The target is a DUF6894 domain-containing protein from Microvirga, possibly a single domain of it: MPLYFLHIRNGDKLEIDPDGMELPDQDAALIEALKVARELLDEVADLGRDAVIEIADGTGETVLTVPFSDAVRPH

The starting binder is a nanobody (VHH): QLQLVESGGGLVQAGGSLRLSCTASGSEFYMGWFRQGPGKEREFVASIGLFRKSTYYVDSVKGRFTISRDNAKNTLYLQMNSLKSEDTAVYYCAAPGYNPTEDYDHWGKGTRVTVSS

A model of the two together, with the target as the first chain:
């Protein structure tokens, strides 16, 4: 039920997630962020190597940062 | 160096529609449209994000203009409906668009839109 926001940062540039996503916990938010990063790398590969997803909770606090590089690696 | 090329401007009757395009030589987080009417300062029209595609509009165009982009083609669009004479301007594509309008560093040459009554 908690709402998580998956913002995307590359250096000093930030793209805000205006809607967020209901996910059960931070572990689920991490899994979703890796999925999102992988899908976006397929679409916009030339920006992806240094980008991160900043996962924020409903208060706006960043609770986890997930580099796009983690999405391209085998498990 | 990022290059931006606008197209699609022209003469159109009031109440009509036009679709502008802007082809970019690379990807940018935000891209946007600005316009400059005769004797006026350049003003923000609309912007859109790369990944989330969140859209922002100046109030005077909300409900009439739609910004979109095709990331695979590095192309930005502005669909302009219900055009009014006050929409007459040179329209510029701009990047990098951080949501604040003050960070735009790259500009196209512009495409002229003339709305006749």
């Amino acid at each position: 039920m908690p709402l998580y926001f998956l913002h995307i940062r590359n250096g000093d540039k930030l793209e805000i997630d205006p809607d967020g996503m209901e996910l059960p916990d931070q572990d689920a938010a991490l899994i979703e962020a890796l999925k999102v990063a992988r899908e976006l790398l397929d679409e916009v590969a030339d920006l992806g190597r240094d980008a991160v997803i900043e996962i924020a909770d409903g208060t706006g606090e960043t609770v986890l940062t997930v580099p796009f590089s983690d999405a391209v690696r085998p498990h | 160096q990022l290059q931006l090329v606008e197209s699609g401007g022209g003469l159109v009757q009031a109440g009509g529609s036009l679709r502008l395009s802007c082809t970019a030589s690379g990807s940018e987080f935000y891209m946007g449209w600005f316009r400059q009417g005769p004797g006026k300062e350049r003003e923000f029209v609309a912007s859109i994000g790369l990944f989330r595609k969140s859209t922002y509009y100046v109030d005077s165009v909300k409900g009439r203009f739609t910004i979109s982009r095709d990331n695979a083609k590095n192309t930005l669009y502005l669909q302009m409906n219900s055009l009014k004479s006050e929409d007459t301007a040179v329209y510029y594509c701009a990047a990098p668009g951080y949501n604040p309008t003050e960070d735009y560093d790259h500009w196209g040459k512009g495409t002229r839109v003339t709305v006749s009554s």

Residues are numbered sequentially along each chain, with no antibody numbering scheme. The site on the target combines strand residues (Leu6, Ile8, Asn10 and Lys13 to Glu15), a helix face (Leu40, Glu43 and Val44) and loop residues (Asp12, Ile16 to Pro18, Asp46 and Leu47). It mixes hydrophobic side chains with mostly acidic charges.

All structures and binding effects here are computed, and none is an experimental measurement. Each mutant is compared with the parent, meaning the best design so far.

S27H comes out ahead in the prediction. The binder's Ser27 hydrogen-bonds to target Asp46 and rests against Leu47. Histidine keeps both contacts and also reaches target Val44, so its ring probably helps by covering more hydrophobic surface. This mutant becomes the parent.

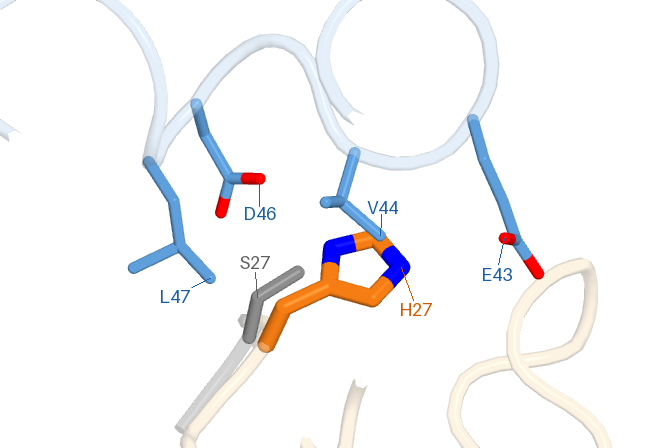
S27H near target Glu43, Val44, Asp46 and Leu47, with the old side chain in gray, the new one in orange and target residues in blue. These views use one predicted model apiece and draw its polar contacts as dashes; the discussion ignores those that don't recur across predictions.

L50R is far less likely to bind, by the model. The binder's Leu50 makes a backbone hydrogen bond to target Glu15 and lies against Val44 and Leu47. With arginine, the model cannot place the binder reliably. Losing the leucine's packing may be costly in this parent, but there are no dependable new contacts to confirm it.

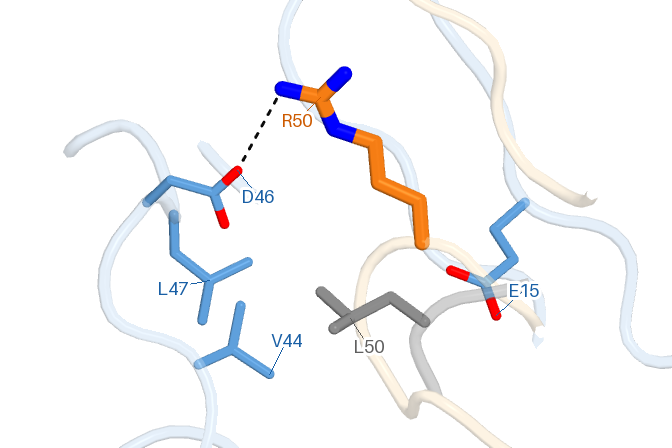
L50R with target Glu15, Val44, Asp46 and Leu47.

F51V leaves computed binding about level. Like the binder's Phe51, valine touches target Ile8 and Leu40 and hydrogen-bonds through its backbone to Glu15. A smaller hydrophobic side chain appears sufficient here, though the parent keeps phenylalanine.

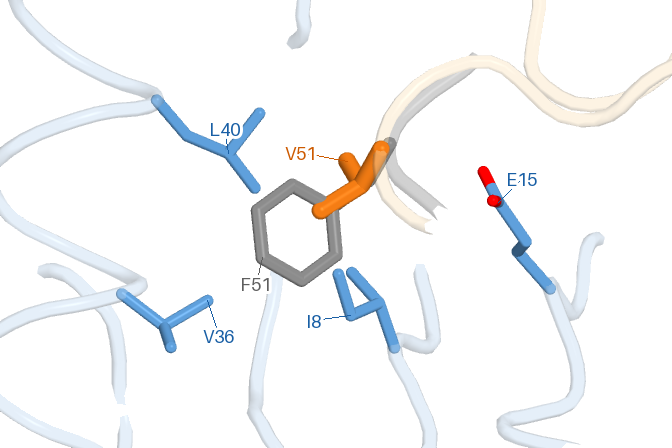
F51V with target Ile8, Glu15, Val36 and Leu40.

L50K ranks far lower. The lysine mutant has no convincing docked arrangement. One possible reading is that a flexible, charged side chain gives up leucine's contact with target Val44 and Leu47 without finding compensation in this parent, which stays unchanged.

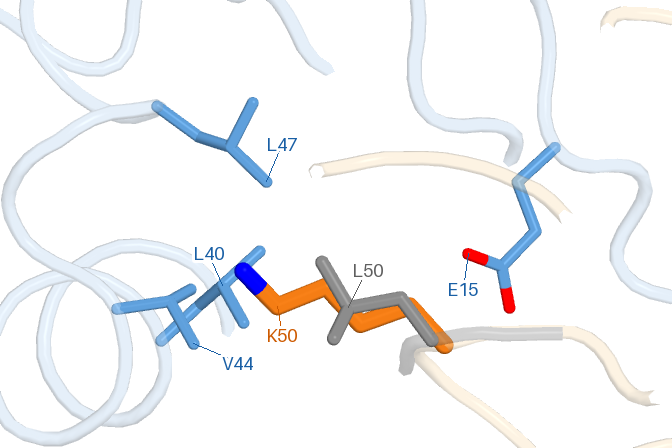
L50K laid onto the parent's pose, with target Glu15, Leu40, Val44 and Leu47.

With R52L and P96S together, computed binding goes up. The binder's Arg52 forms a salt bridge with target Asp17. Leucine gives up that charge pair but still touches Asp17, keeps the backbone bond to Glu15, and adds packing against Ile8 and Glu15. The binder's Pro96 leans on target Lys13, whereas serine has no lasting contact.

Elsewhere, binder Gly97 gains a backbone-to-backbone hydrogen bond with target Leu14, binder Glu28 settles against target Lys13, and binder Phe51 reaches target Gly48. Binder His27 leaves target Val44, and binder Phe29 leaves target Arg9 and Asn10. The new packing and backbone pairing may outweigh these losses, but neither swap can be credited alone. Both are carried forward.

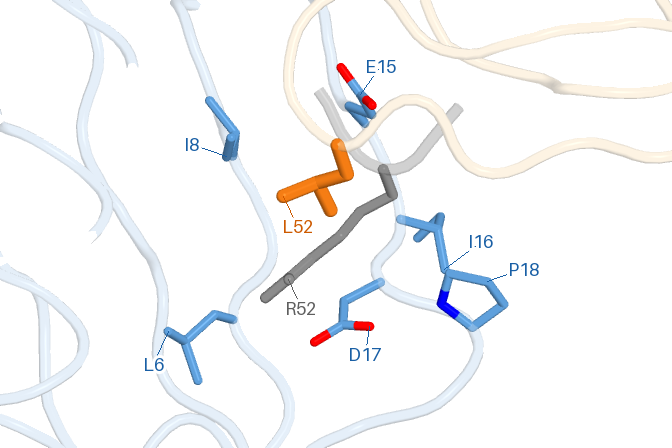
R52L with target Leu6, Ile8, Glu15, Ile16, Asp17 and Pro18.

L52A with K53H comes out far behind in the prediction. Alanine retains the backbone bond to target Glu15 but loses leucine's packing on Ile8, Glu15 and Asp17. Histidine only grazes target Glu15, where the binder's Lys53 had a salt bridge to target Glu43. Binder Phe51 also loses target Val44, Leu47 and Gly48, and gains at binder His27 and Phe29 apparently do not compensate. Either swap could be responsible, and neither is kept.

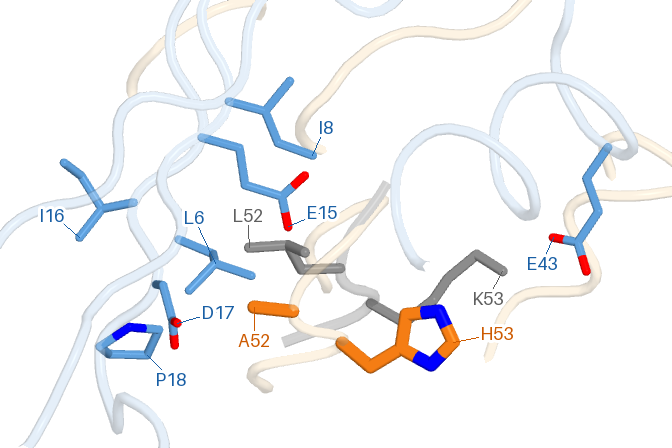
L52A and K53H with target residues including Ile8, Glu15, Asp17 and Glu43.

Y30A with K53R ranks far lower. In the parent, binder Tyr30 lies against target Glu15 and hydrogen-bonds to the backbone of Ile16, while binder Lys53 pairs with target Glu43. The mutant yields no trustworthy complex, so its contacts cannot separate the two swaps.

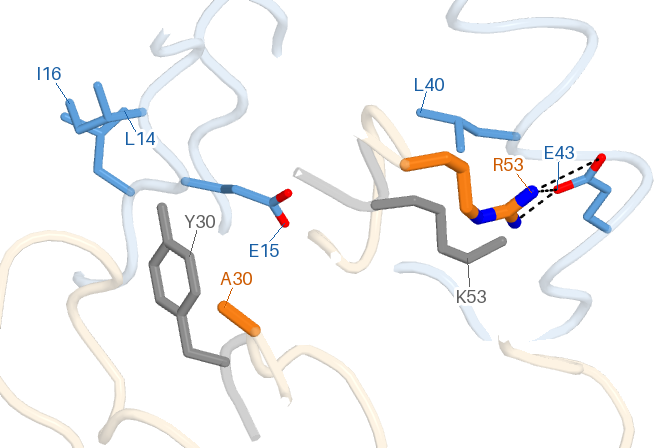
Y30A and K53R with target Leu14, Glu15, Ile16, Leu40 and Glu43.

Y30A alone is also far less likely to bind, by the model. The binder's placement is again uncertain. Removing the tyrosine is therefore enough for a large drop, plausibly because alanine has neither a ring to cover target Glu15 nor a hydroxyl to reach Ile16. The effect of K53R remains unknown.

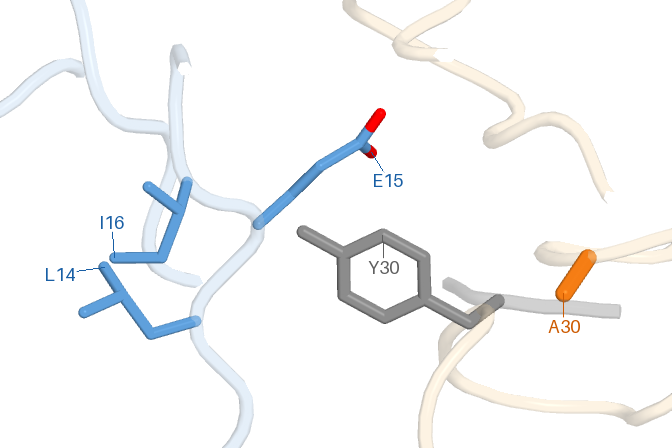
Y30A with target Leu14, Glu15 and Ile16.

With Y30I, computed binding goes down sharply. Isoleucine offers hydrophobic bulk, but it is branched and its side chain cannot hydrogen-bond to target Ile16. No reliable complex emerges, suggesting that hydrophobicity alone does not replace tyrosine.

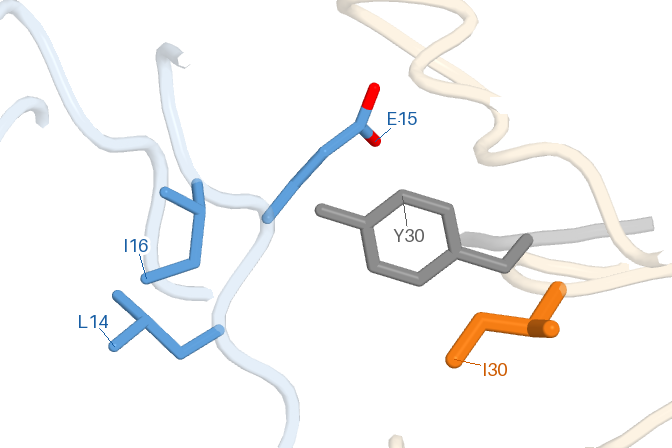
Y30I with target Leu14, Glu15 and Ile16.

Y30W comes out behind in the prediction. Tryptophan still covers target Glu15, but hydrogen-bonds to the backbone of Leu14 instead of Ile16. An aromatic ring with a donor seems to preserve part of tyrosine's role, which would explain a milder loss than with alanine or isoleucine. The parent keeps Tyr30.

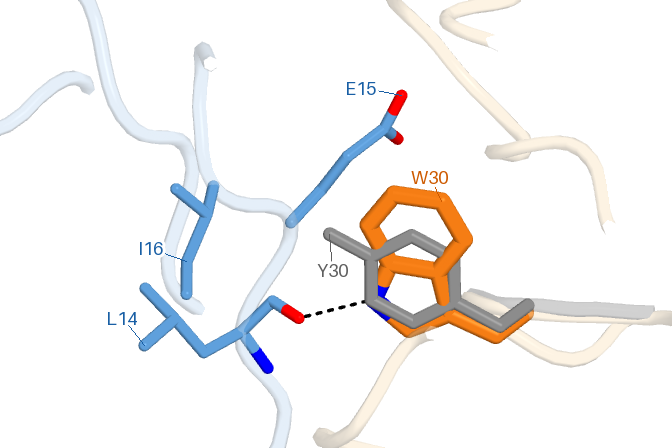
Y30W with target Leu14, Glu15 and Ile16.

G97F ranks far lower. The binder's Gly97 pairs its backbone with that of target Leu14, whereas phenylalanine's backbone bonds to Lys13 and the binder shifts. Binder Tyr30 and Leu50 pick up contact with target Lys13, but binder Glu28 loses its packing and salt bridge there. The added bulk probably disturbs the fit along the strand, and glycine stays.

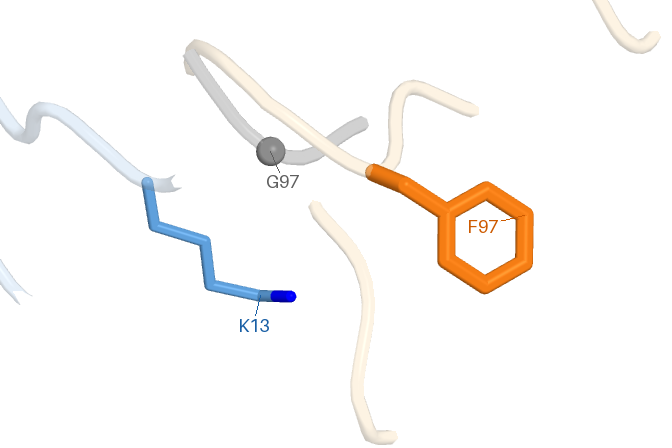
G97F with target Lys13.

Y30V is much less likely to bind, by the model. As with alanine and isoleucine, the binder finds no well-defined position. Valine is short and nonpolar, so it presumably cannot reproduce tyrosine's contacts with target Glu15 and Ile16.

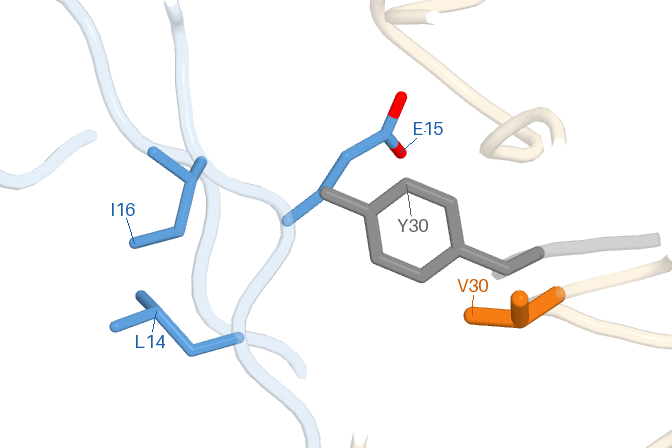
Y30V with target Leu14, Glu15 and Ile16.

L50R, made on the current parent, comes out far ahead in the prediction. Arginine keeps the backbone bond to target Glu15 and trades leucine's contact with Leu47 for a salt bridge to Asp46 and a hydrogen bond to the Glu43 backbone. Binder Phe29 now touches target Leu47, and binder Phe51 touches target Glu43. The losses include binder Lys53's salt bridge and binder His27's contact with target Leu47.

A long, positive side chain suits this acidic patch, yet the same swap ranked far lower before R52L and P96S were present. Those changes may seat the binder so that arginine can reach its partners. L50R joins the parent.

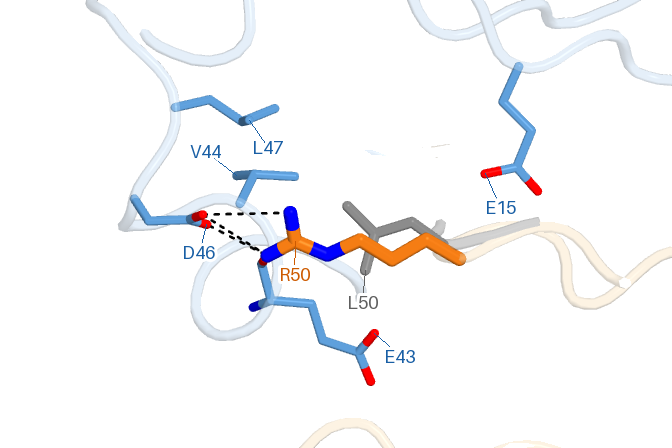
L50R with target Glu15, Glu43, Val44, Asp46 and Leu47.

With G97Q, computed binding goes down. Glutamine preserves the backbone pairing with target Leu14 and adds contact with Lys13, but binder Glu28 loses its packing and salt bridge with that lysine. The new side chain may be displacing a more useful partner, and it is not kept.

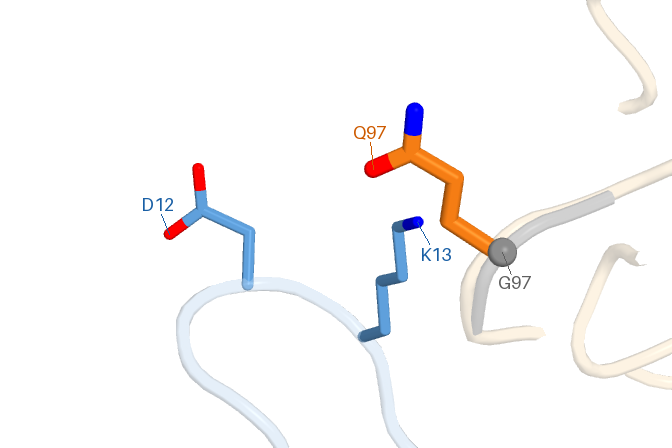
G97Q with target Asp12 and Lys13.

F29Y ranks far lower. The binder's Phe29 nestles among target Ile8, Lys13, Leu14, Glu15 and Leu47. Tyrosine loses Ile8, while binder Phe51 loses target Leu40 and binder Glu28 stops packing against target Lys13. The extra hydroxyl probably fits poorly in this partly hydrophobic space.

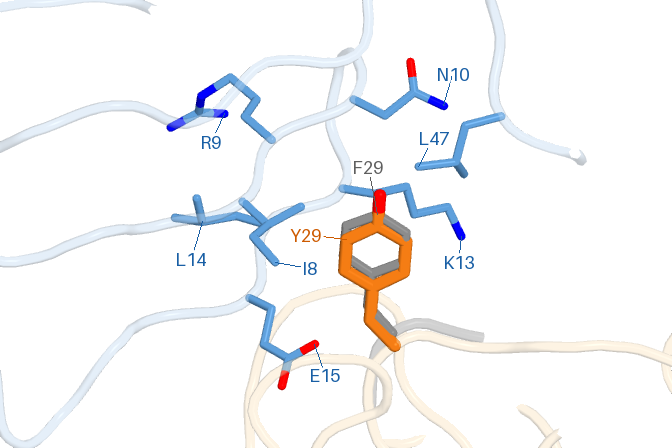
F29Y with target residues including Ile8, Lys13, Leu14, Glu15 and Leu47.

Y98N ranks about even with the parent. Both tyrosine and asparagine only brush target Asp12, Leu14 and Ile16, so this side chain seems to contribute little. The parent retains Tyr98.

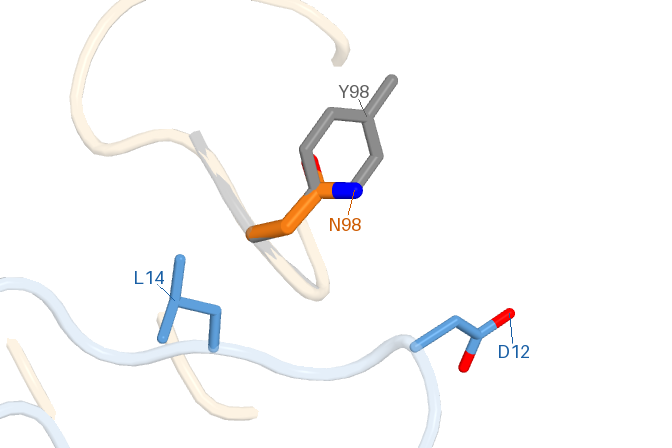
Y98N with target Asp12 and Leu14.

G97F, made on the parent carrying Arg50, is less likely to bind, by the model. This time the backbone pairing with target Leu14 survives and the ring rests on Lys13, but binder Glu28 loses its packing there. As with glutamine, a side chain here appears to crowd its neighbor's contact.

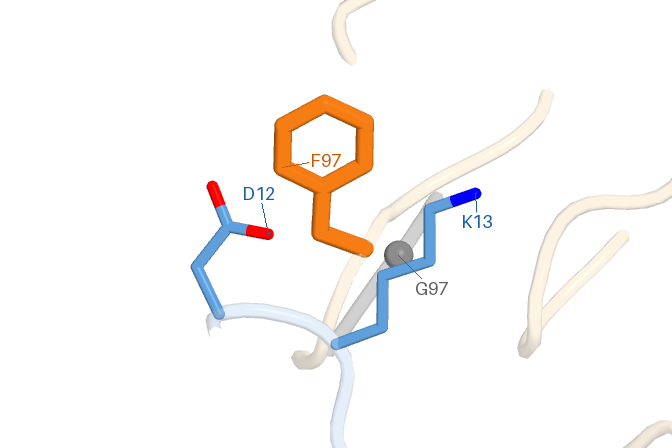
G97F with target Asp12 and Lys13.

The best design overall carries S27H, L50R, R52L and P96S. It ranks far higher than the start in predicted binding, and its interface is modelled with confidence.

Its sequence is: QLQLVESGGGLVQAGGSLRLSCTASGHEFYMGWFRQGPGKEREFVASIGRFLKSTYYVDSVKGRFTISRDNAKNTLYLQMNSLKSEDTAVYYCAASGYNPTEDYDHWGKGTRVTVSS

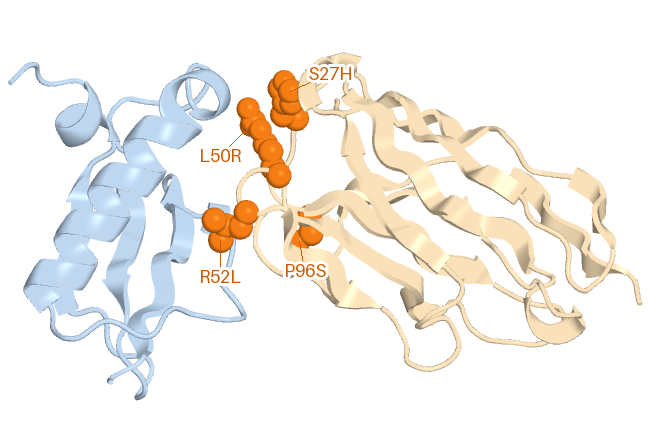
The final complex, with the target in pale blue, the binder in pale orange and side chains that differ from the start as orange spheres.

The predictions favor a binder that hydrogen-bonds along target Leu14, Glu15 and Ile16 while covering the hydrophobic surface between strand and helix. On the binder, that means phenylalanine at 29, tyrosine at 30 and a hydrophobic residue at 51, where valine did about as well as phenylalanine in an early parent. Glycine is favored at 97, pairing with target Leu14 and apparently leaving room for binder Glu28 to meet target Lys13. Leucine at 52 and serine at 96 are favored as a pair, and with them arginine at 50 can reach target Glu43 and Asp46. Histidine at 27 helps early but is not among the final contacts, and position 98 tolerates asparagine.

The predictions argue against adding a hydroxyl at binder position 29, placing aliphatic residues or tryptophan at 30, adding bulk at 97, or combining Ala52 with His53. They also disfavor a positive charge at 50 while the binder still has Arg52 and Pro96, so that swap has to be judged together with the parent that receives it.